Mutations in a minibinder against a bacterial transport protein

The target was a bacterial branched-chain amino acid transport system ATP-binding protein.

Target sequence: MLEVQGLTKHFKGLTAVSGVSFSVAEGEISALIGPNGAGKTTTFNMIAGALVPSEGRISFDGRDITGLDPEVIAAAGISRTFQVVRPMVGMTVLENAMVGALAKGLDMAEAKADALAALDMVGLARRAGNEASSLTLPDRKMLEIARCLARKPRLLLLDEAMAGLRPSEADVLISVLRELNAQGLTILLIEHVMRVVMSLAGRVAVLHHGELIATGKPQEIVENPIVIESYLGRRKVEAGQ

Starting sequence of the 65-residue binder: SRVERIVQRIIVELAGKLAPRPDYDQEEIDRMRRRIIRMLERHGGESPELRRDLEFALRLADNLR

This is the structural model for those sequences.
């Protein structure tokens, strides 16, 4: 479904992502992990069209999507969430969710129907009439997912969707994502909480200093000495000061 | 009607800018907002549905500012 080949990004002589290659199979839940500054968000920005690659290629269902505008990539079936969830002010939960459906050209009645279905999928249907600004953090994250689902994407990009959640709140979101995946949704997520990765991902790619250092099943990754050192070495240096 | 189709196109365009959540061209948003306001002044009394859609479009534009 998604193929990333030799993906590279330079910023004024600094290389943020260097020669990164990985793939995501249809119906897979895949995780992109690594320390802060490892190139995870830069990689997502290039896949989603927010950032033009310096080198490499991205293909989606055999189509070259490298360097296309975000709206074109969204229309191709790739939707993403962001690390920071910010609902639209002065609009209801339903109106926030409708944005995804409206963006693909549905009329108001069609968009309302698709948005209500998307809210139901994340457990927010009963809050459709509430002001979106009144939602708690967990419900704001669910709403962001519903906005994406209202476009009926084929691939969902999740950027640290569990950040700031208590374990019990994260478990609810994990259950929603499992159900969406069971219905055929392909998911690529950035995550740093290994419990979440072990609960959701069938495959993991590890970035360190902009390079891919390991790929494999979650169990293989947590036991990989190179991966362990990349996380422990950084922590020991910070603690030793 | 023609006006209704224009309003629907405006809503689709603004929603498209919100959905991928890109950094947006503020001048383009301001131009669209001014157009919506002019359409409310000229056409907002023609039907309750047209007024509601124009007001919705204005709220979308305000959330992009």
């Amino acid at each position: 479904m998604l193929e990333v080949q030799g993906l590279t990004k330079h910023f004024k002589g600094l290389t943020a992502v260097s020669g990164v290659s990985f793939s995501v199979a249809e119906g897979e839940i895949s995780a992109l992990i690594g320390p802060n500054g490892a190139g995870k968000t830069t990689t997502f920005n290039m896949i989603a069209g927010a950032l033009v690659p310096s080198e490499g290629r991205i293909s989606f269902d055999g189509r070259d999507i490298t360097g296309l505008d975000p709206e074109v990539i969204a229309a191709a079936g790739i939707s993403r969430t962001f690390q920071v969830v910010r609902p639209m002010v002065g609009m209801t939960v339903l109106e926030n969710a409708m944005v995804g459906a409206l963006a693909k050209g549905l009329d108001m009645a069609e968009a309302k129907a698709d948005a209500l279905a998307a809210l139901d999928m994340v457990g927010l249907a009963r809050r459709a009439g509430n002001e979106a600004s009144s939602l708690t953090l967990p419900d704001r994250k669910m709403l962001e997912i519903a906005r994406c689902l209202a476009r009926k994407p084929r691939l969902l990009l999740l950027d640290e969707a569990m950040a700031g959640l208590r374990p019990s709140e994260a478990d609810v979101l994990i259950s929603v994502l499992r159900e969406l995946n069971a219905q055929g949704l392909t998911i690529l997520l950035i995550e740093h909480v290994m419990r979440v990765v072990m609960s959701l991902a069938g495959r993991v790619a590890v970035l360190h200093h902009g390079e891919l250092i390991a790929t494999g099943k979650p169990q293989e990754i947590v036991e990989n000495p190179i991966v362990i050192e990349s996380y422990l070495g950084r922590r020991k240096v910070e603690a030793g000061q | 009607s023609r006006v209704e189709r224009i309003v629907q196109r405006i809503i689709v365009e603004l929603a498209g800018k919100l959905a991928p959540r890109p950094d947006y061209d503020q001048e383009e948003i301001d131009r669209m907002r001014r157009r919506i306001i002019r359409m409310l002044e000229r056409h907002g009394g023609e039907s309750p549905e047209l007024r509601r859609d124009l007001e919705f479009a204005l709220r979308l534009a305000d959330n992009l500012r």

All structures were generated computationally, and effects on binding were predicted from them rather than measured.

1. The F56->R candidate was predicted to bind more weakly than the starting design. In binder helix 3, F56 had rested against target M91, E95, L102 and M108, whereas the arginine candidate could not be placed reliably. This largely nonpolar patch probably suited an aromatic ring better than a charged group, despite the nearby glutamate. The starting design remained the current lead.

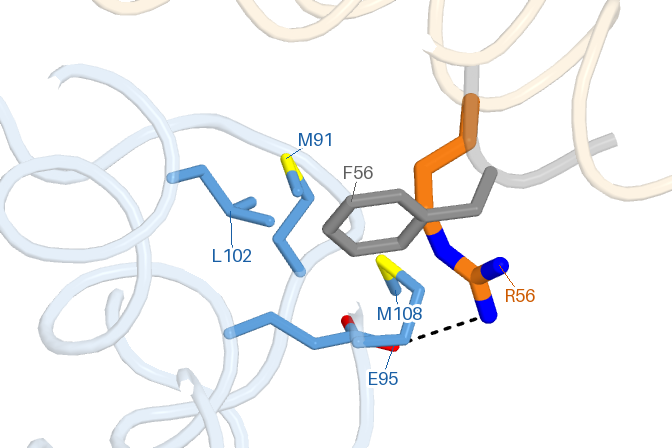
F56->R beside target M91, E95, L102 and M108, with the old side chain in gray, the new one in orange and target residues in blue. Dashes in these pictures mark polar contacts in a single prediction; the text goes by what most predictions agree on, which may be fewer bonds.

2. The pair Q8->H and R21->G was flagged for a predicted gain in affinity. In binder helix 1, Q8 had hydrogen-bonded to the backbone of target L106; histidine bonded to that of G105 instead, keeping contact with D107. Binder loop residue R21 had leaned on target F82, which glycine only grazed. Neither mutation could be credited alone, and both were carried forward.

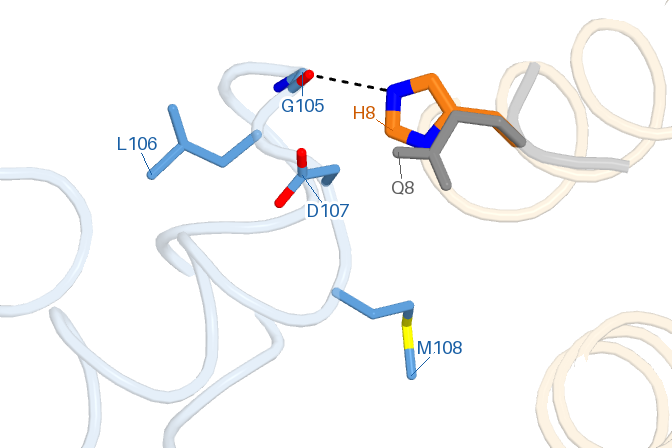
Q8->H beside target G105, L106, D107 and M108.

3. In the modelled complex, N63->K was an affinity-reducing mutation. Both residues at this helix 3 position touched target M88, but lysine exchanged asparagine's hydrogen bond to the target V89 backbone for one to P87. The shorter, neutral amide may have fitted this loop better, and it was retained.

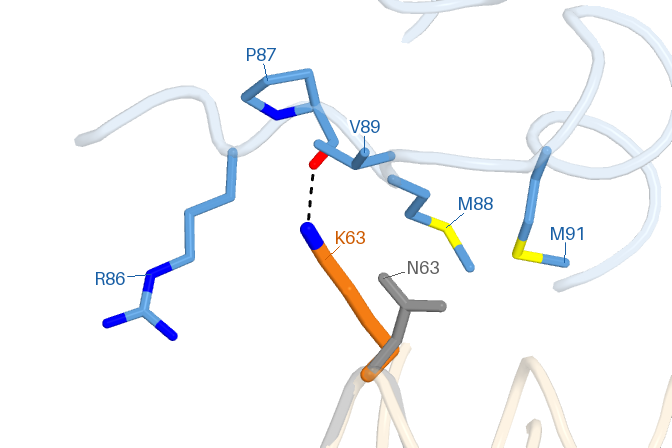
N63->K among target R86, P87, M88, V89 and M91.

4. Following A15->L and Y24->F, predicted binding was greatly reduced. A15 in binder helix 1 had sat against target V99, L102 and A103, while binder loop residue Y24 had merely brushed target R86. No dependable arrangement emerged for the candidate. Crowding by leucine was plausible, although this pair could not separate it from loss of the tyrosine hydroxyl. Neither mutation was kept.

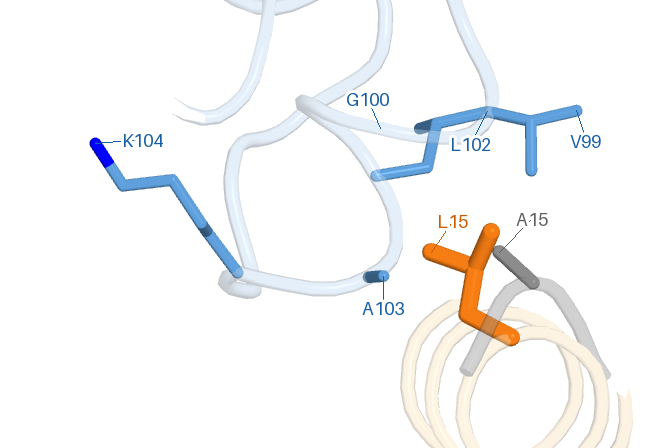
A15->L, laid onto the earlier design's pose, near target V99, G100, L102, A103 and K104.

5. The affinity of the H8->I candidate was estimated to be lower than that of the current lead. Its placement was uncertain, but an isoleucine side chain could not have reproduced histidine's hydrogen bond to the target G105 backbone, a likely reason for the decline. H8 stayed.

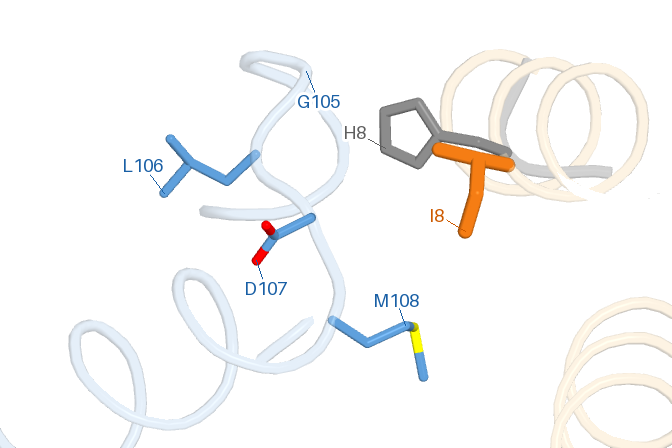
H8->I near target G105, L106, D107 and M108.

6. Against the current lead, the candidate with A15->L and G21->Q was predicted to bind far more weakly. It had no trustworthy bound structure, so neither leucine's fit against the target helix nor glutamine's approach to target F82 could be assessed. Suspicion fell on leucine, shared with candidate 4, although it had not been isolated. Both mutations were discarded.

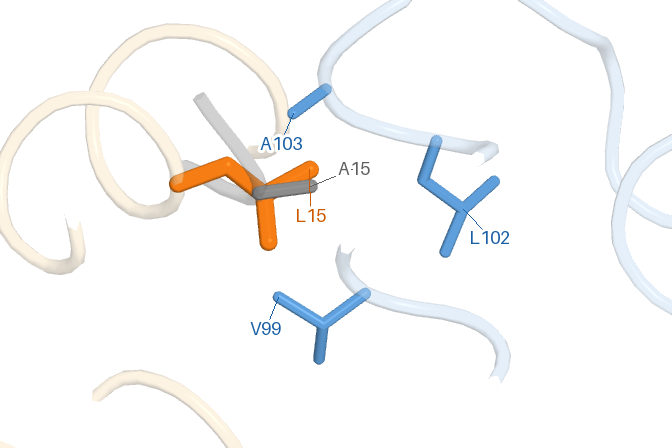
A15->L beside target V99, L102 and A103.

7. R59->S was flagged for a predicted loss of affinity. From binder helix 3, arginine had formed a salt bridge with target E95; the short, uncharged serine only touched target M91. That contact apparently did not make up for the charge pair, and R59 was retained.

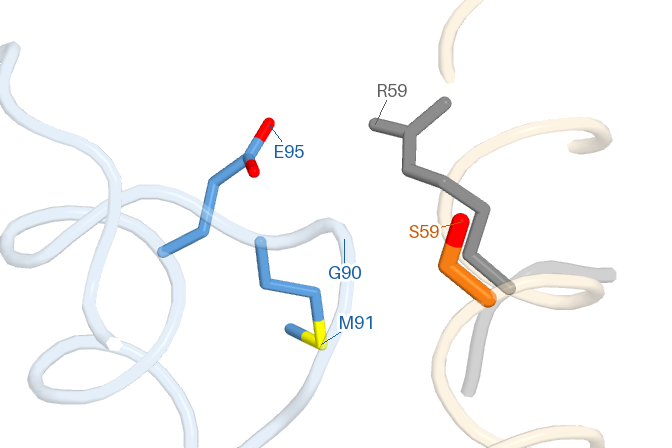
R59->S near target G90, M91 and E95.

8. H8->N was computed to be an affinity-reducing mutation. Histidine had bonded to the target G105 backbone and lain against D107, whereas asparagine made no persistent contact. Polarity alone therefore seemed insufficient, and the ring's reach or shape probably mattered. The current lead was unchanged.

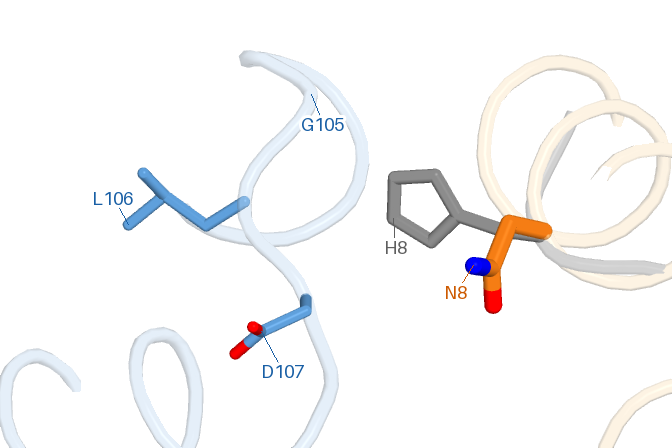
H8->N beside target G105, L106 and D107.

9. Following A15->L alone, predicted binding fell sharply. The candidate could not be positioned with confidence, and leucine was now sufficient to account for the large losses in candidates 4 and 6. Alanine's methyl group presumably let binder helix 1 lie close to target V99, L102 and A103, with little room for more. A15 was kept.

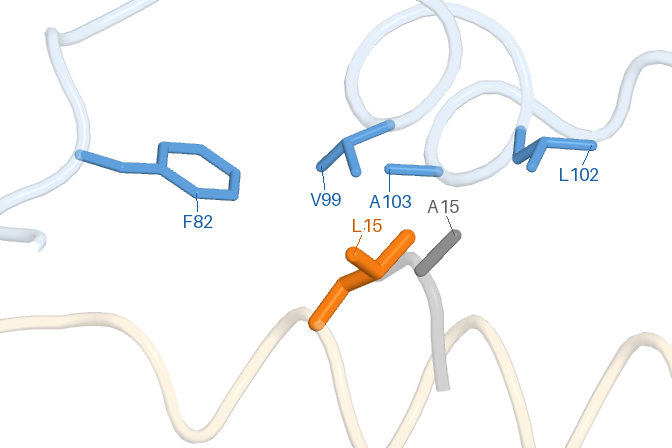
A15->L with target F82, V99, L102 and A103.

10. The G21->I candidate's affinity was estimated to be below that of the current lead. Glycine had scarcely reached target F82, and the candidate gave no reliable complex, so contacts did not explain the result. A branched, nonpolar residue may have suited this binder loop poorly. The mutation was dropped.

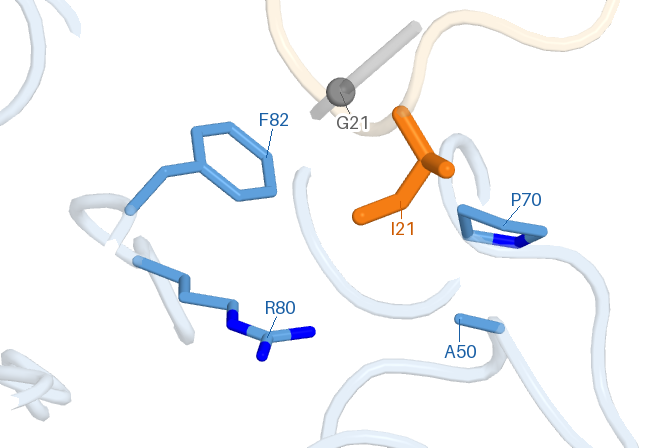
G21->I with target A50, P70, R80 and F82.

11. Compared with the current lead, the I11->F candidate was predicted to bind less tightly. In binder helix 1, phenylalanine kept isoleucine's contact with target L102 and added M108, which binder D53 now also touched. However, binder V12 lost target G105, and binder L60 lost target M91. The larger ring may have shifted the helices at the expense of packing elsewhere, and I11 remained.

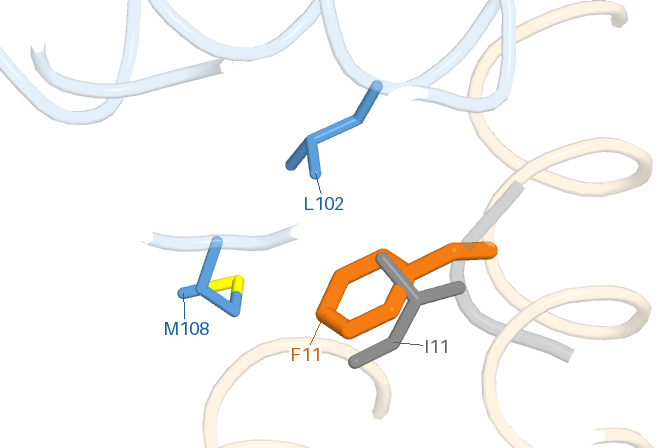
I11->F against target L102 and M108.

12. P20->L was flagged for a large predicted gain in affinity. At the end of binder helix 1, proline had touched only target P70, while leucine reached both P70 and E71. The longer nonpolar side chain probably covered more of this target helix, and removing proline may also have eased the binder's backbone. This candidate became the current lead.

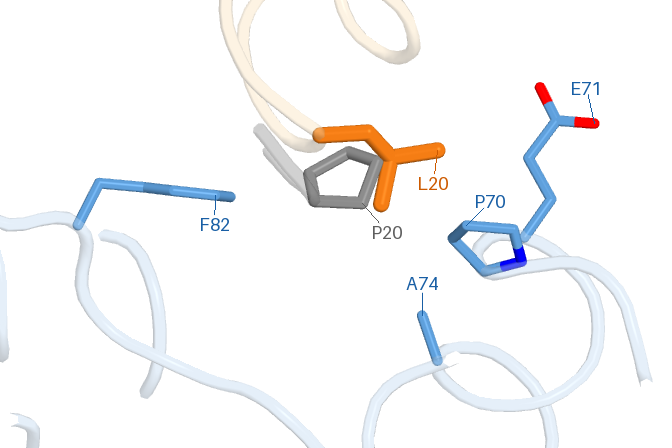
P20->L near target P70, E71, A74 and F82.

13. Together, H8->Q and L20->P were strongly affinity-reducing in the modelled complex. Glutamine moved the hydrogen bond from the backbone of target G105 to that of L106 and touched D107. Proline gave up leucine's packing against target P70 and E71, only skimming P70 and F82, and binder L60 lost target M88. Candidate 12 suggested that losing leucine explained much of the decline, but glutamine's share was unresolved. Neither reversion was kept.

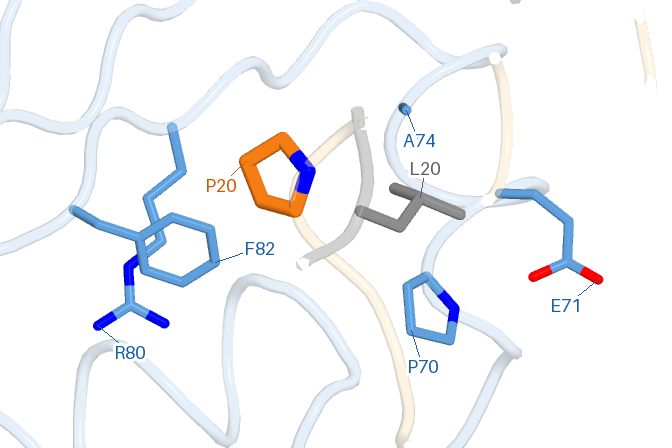
L20->P with target P70, E71, A74, R80 and F82.

14. Following G21->R, predicted binding was enhanced. Where glycine had hardly met target F82, arginine lay against F82 and R86, hydrogen-bonded to the V84 backbone and formed a salt bridge with E144. Binder H8 also gained packing against target G105. These gains apparently outweighed the nearby positive charge of target R86 and the loss of a backbone hydrogen bond between binder L18 and target R147. In the starting design R21 had contacted only F82, so its role seemed to depend on context, perhaps on the neighbouring L20. The mutation was carried forward.

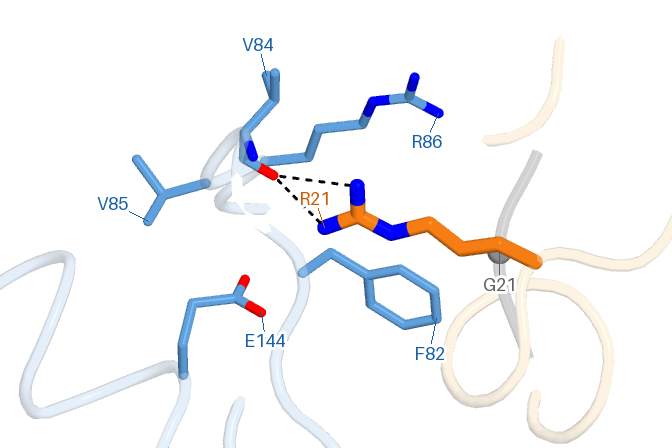
G21->R among target F82, V84, V85, R86 and E144.

15. With A15->I and R21->L, affinity was estimated to be far lower than that of the current lead. Isoleucine still touched target V99, L102 and A103, but leucine sustained none of arginine's contacts. Binder H8 also lost its hydrogen bond and packing with target G105, and binder I11 lost target L102. Added bulk at position 15 may have displaced helix 1, although the two effects could not be separated. Both mutations were discarded.

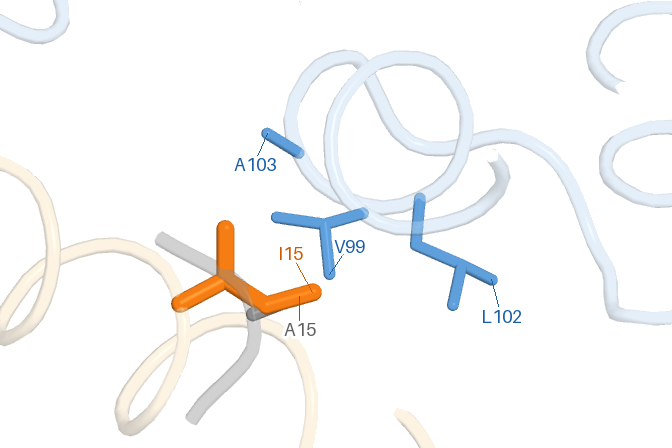
A15->I against target V99, L102 and A103.

The best design overall was candidate 14, which had a confidently modelled interface and was predicted to bind far better than the starting design. With R21 restored, it differed from the start only by Q8->H and P20->L.

Final sequence: SRVERIVHRIIVELAGKLALRPDYDQEEIDRMRRRIIRMLERHGGESPELRRDLEFALRLADNLR

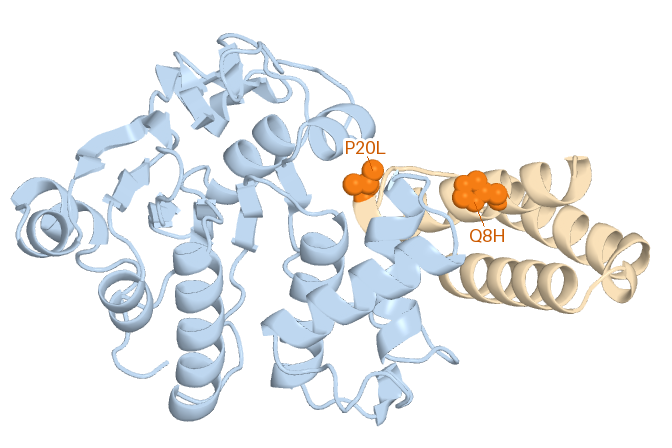
The whole final complex, with the target in pale blue, the binder in pale orange and the side chains from Q8->H and P20->L as orange spheres.

The predictions favored a closely fitted nonpolar face over target M88, M91, V99, L102, A103 and M108. The binder supplied it through a small A15, an aromatic F56 and the aliphatic I11, L18 and L60, although the last two were never varied. Leucine at binder position 20 extended the packing to target P70, E71 and A74.

Around this face, the predictions favored polar side chains of suitable reach: binder H8 for the target G105 backbone, N63 for the target V89 backbone, R59 for target E95 and, with L20 present, R21 for target E144 and the V84 backbone. They argued against added bulk at binder position 11 and especially 15, proline at 20, arginine in place of the ring at 56, and replacements that gave up these polar contacts, even when they offered new ones.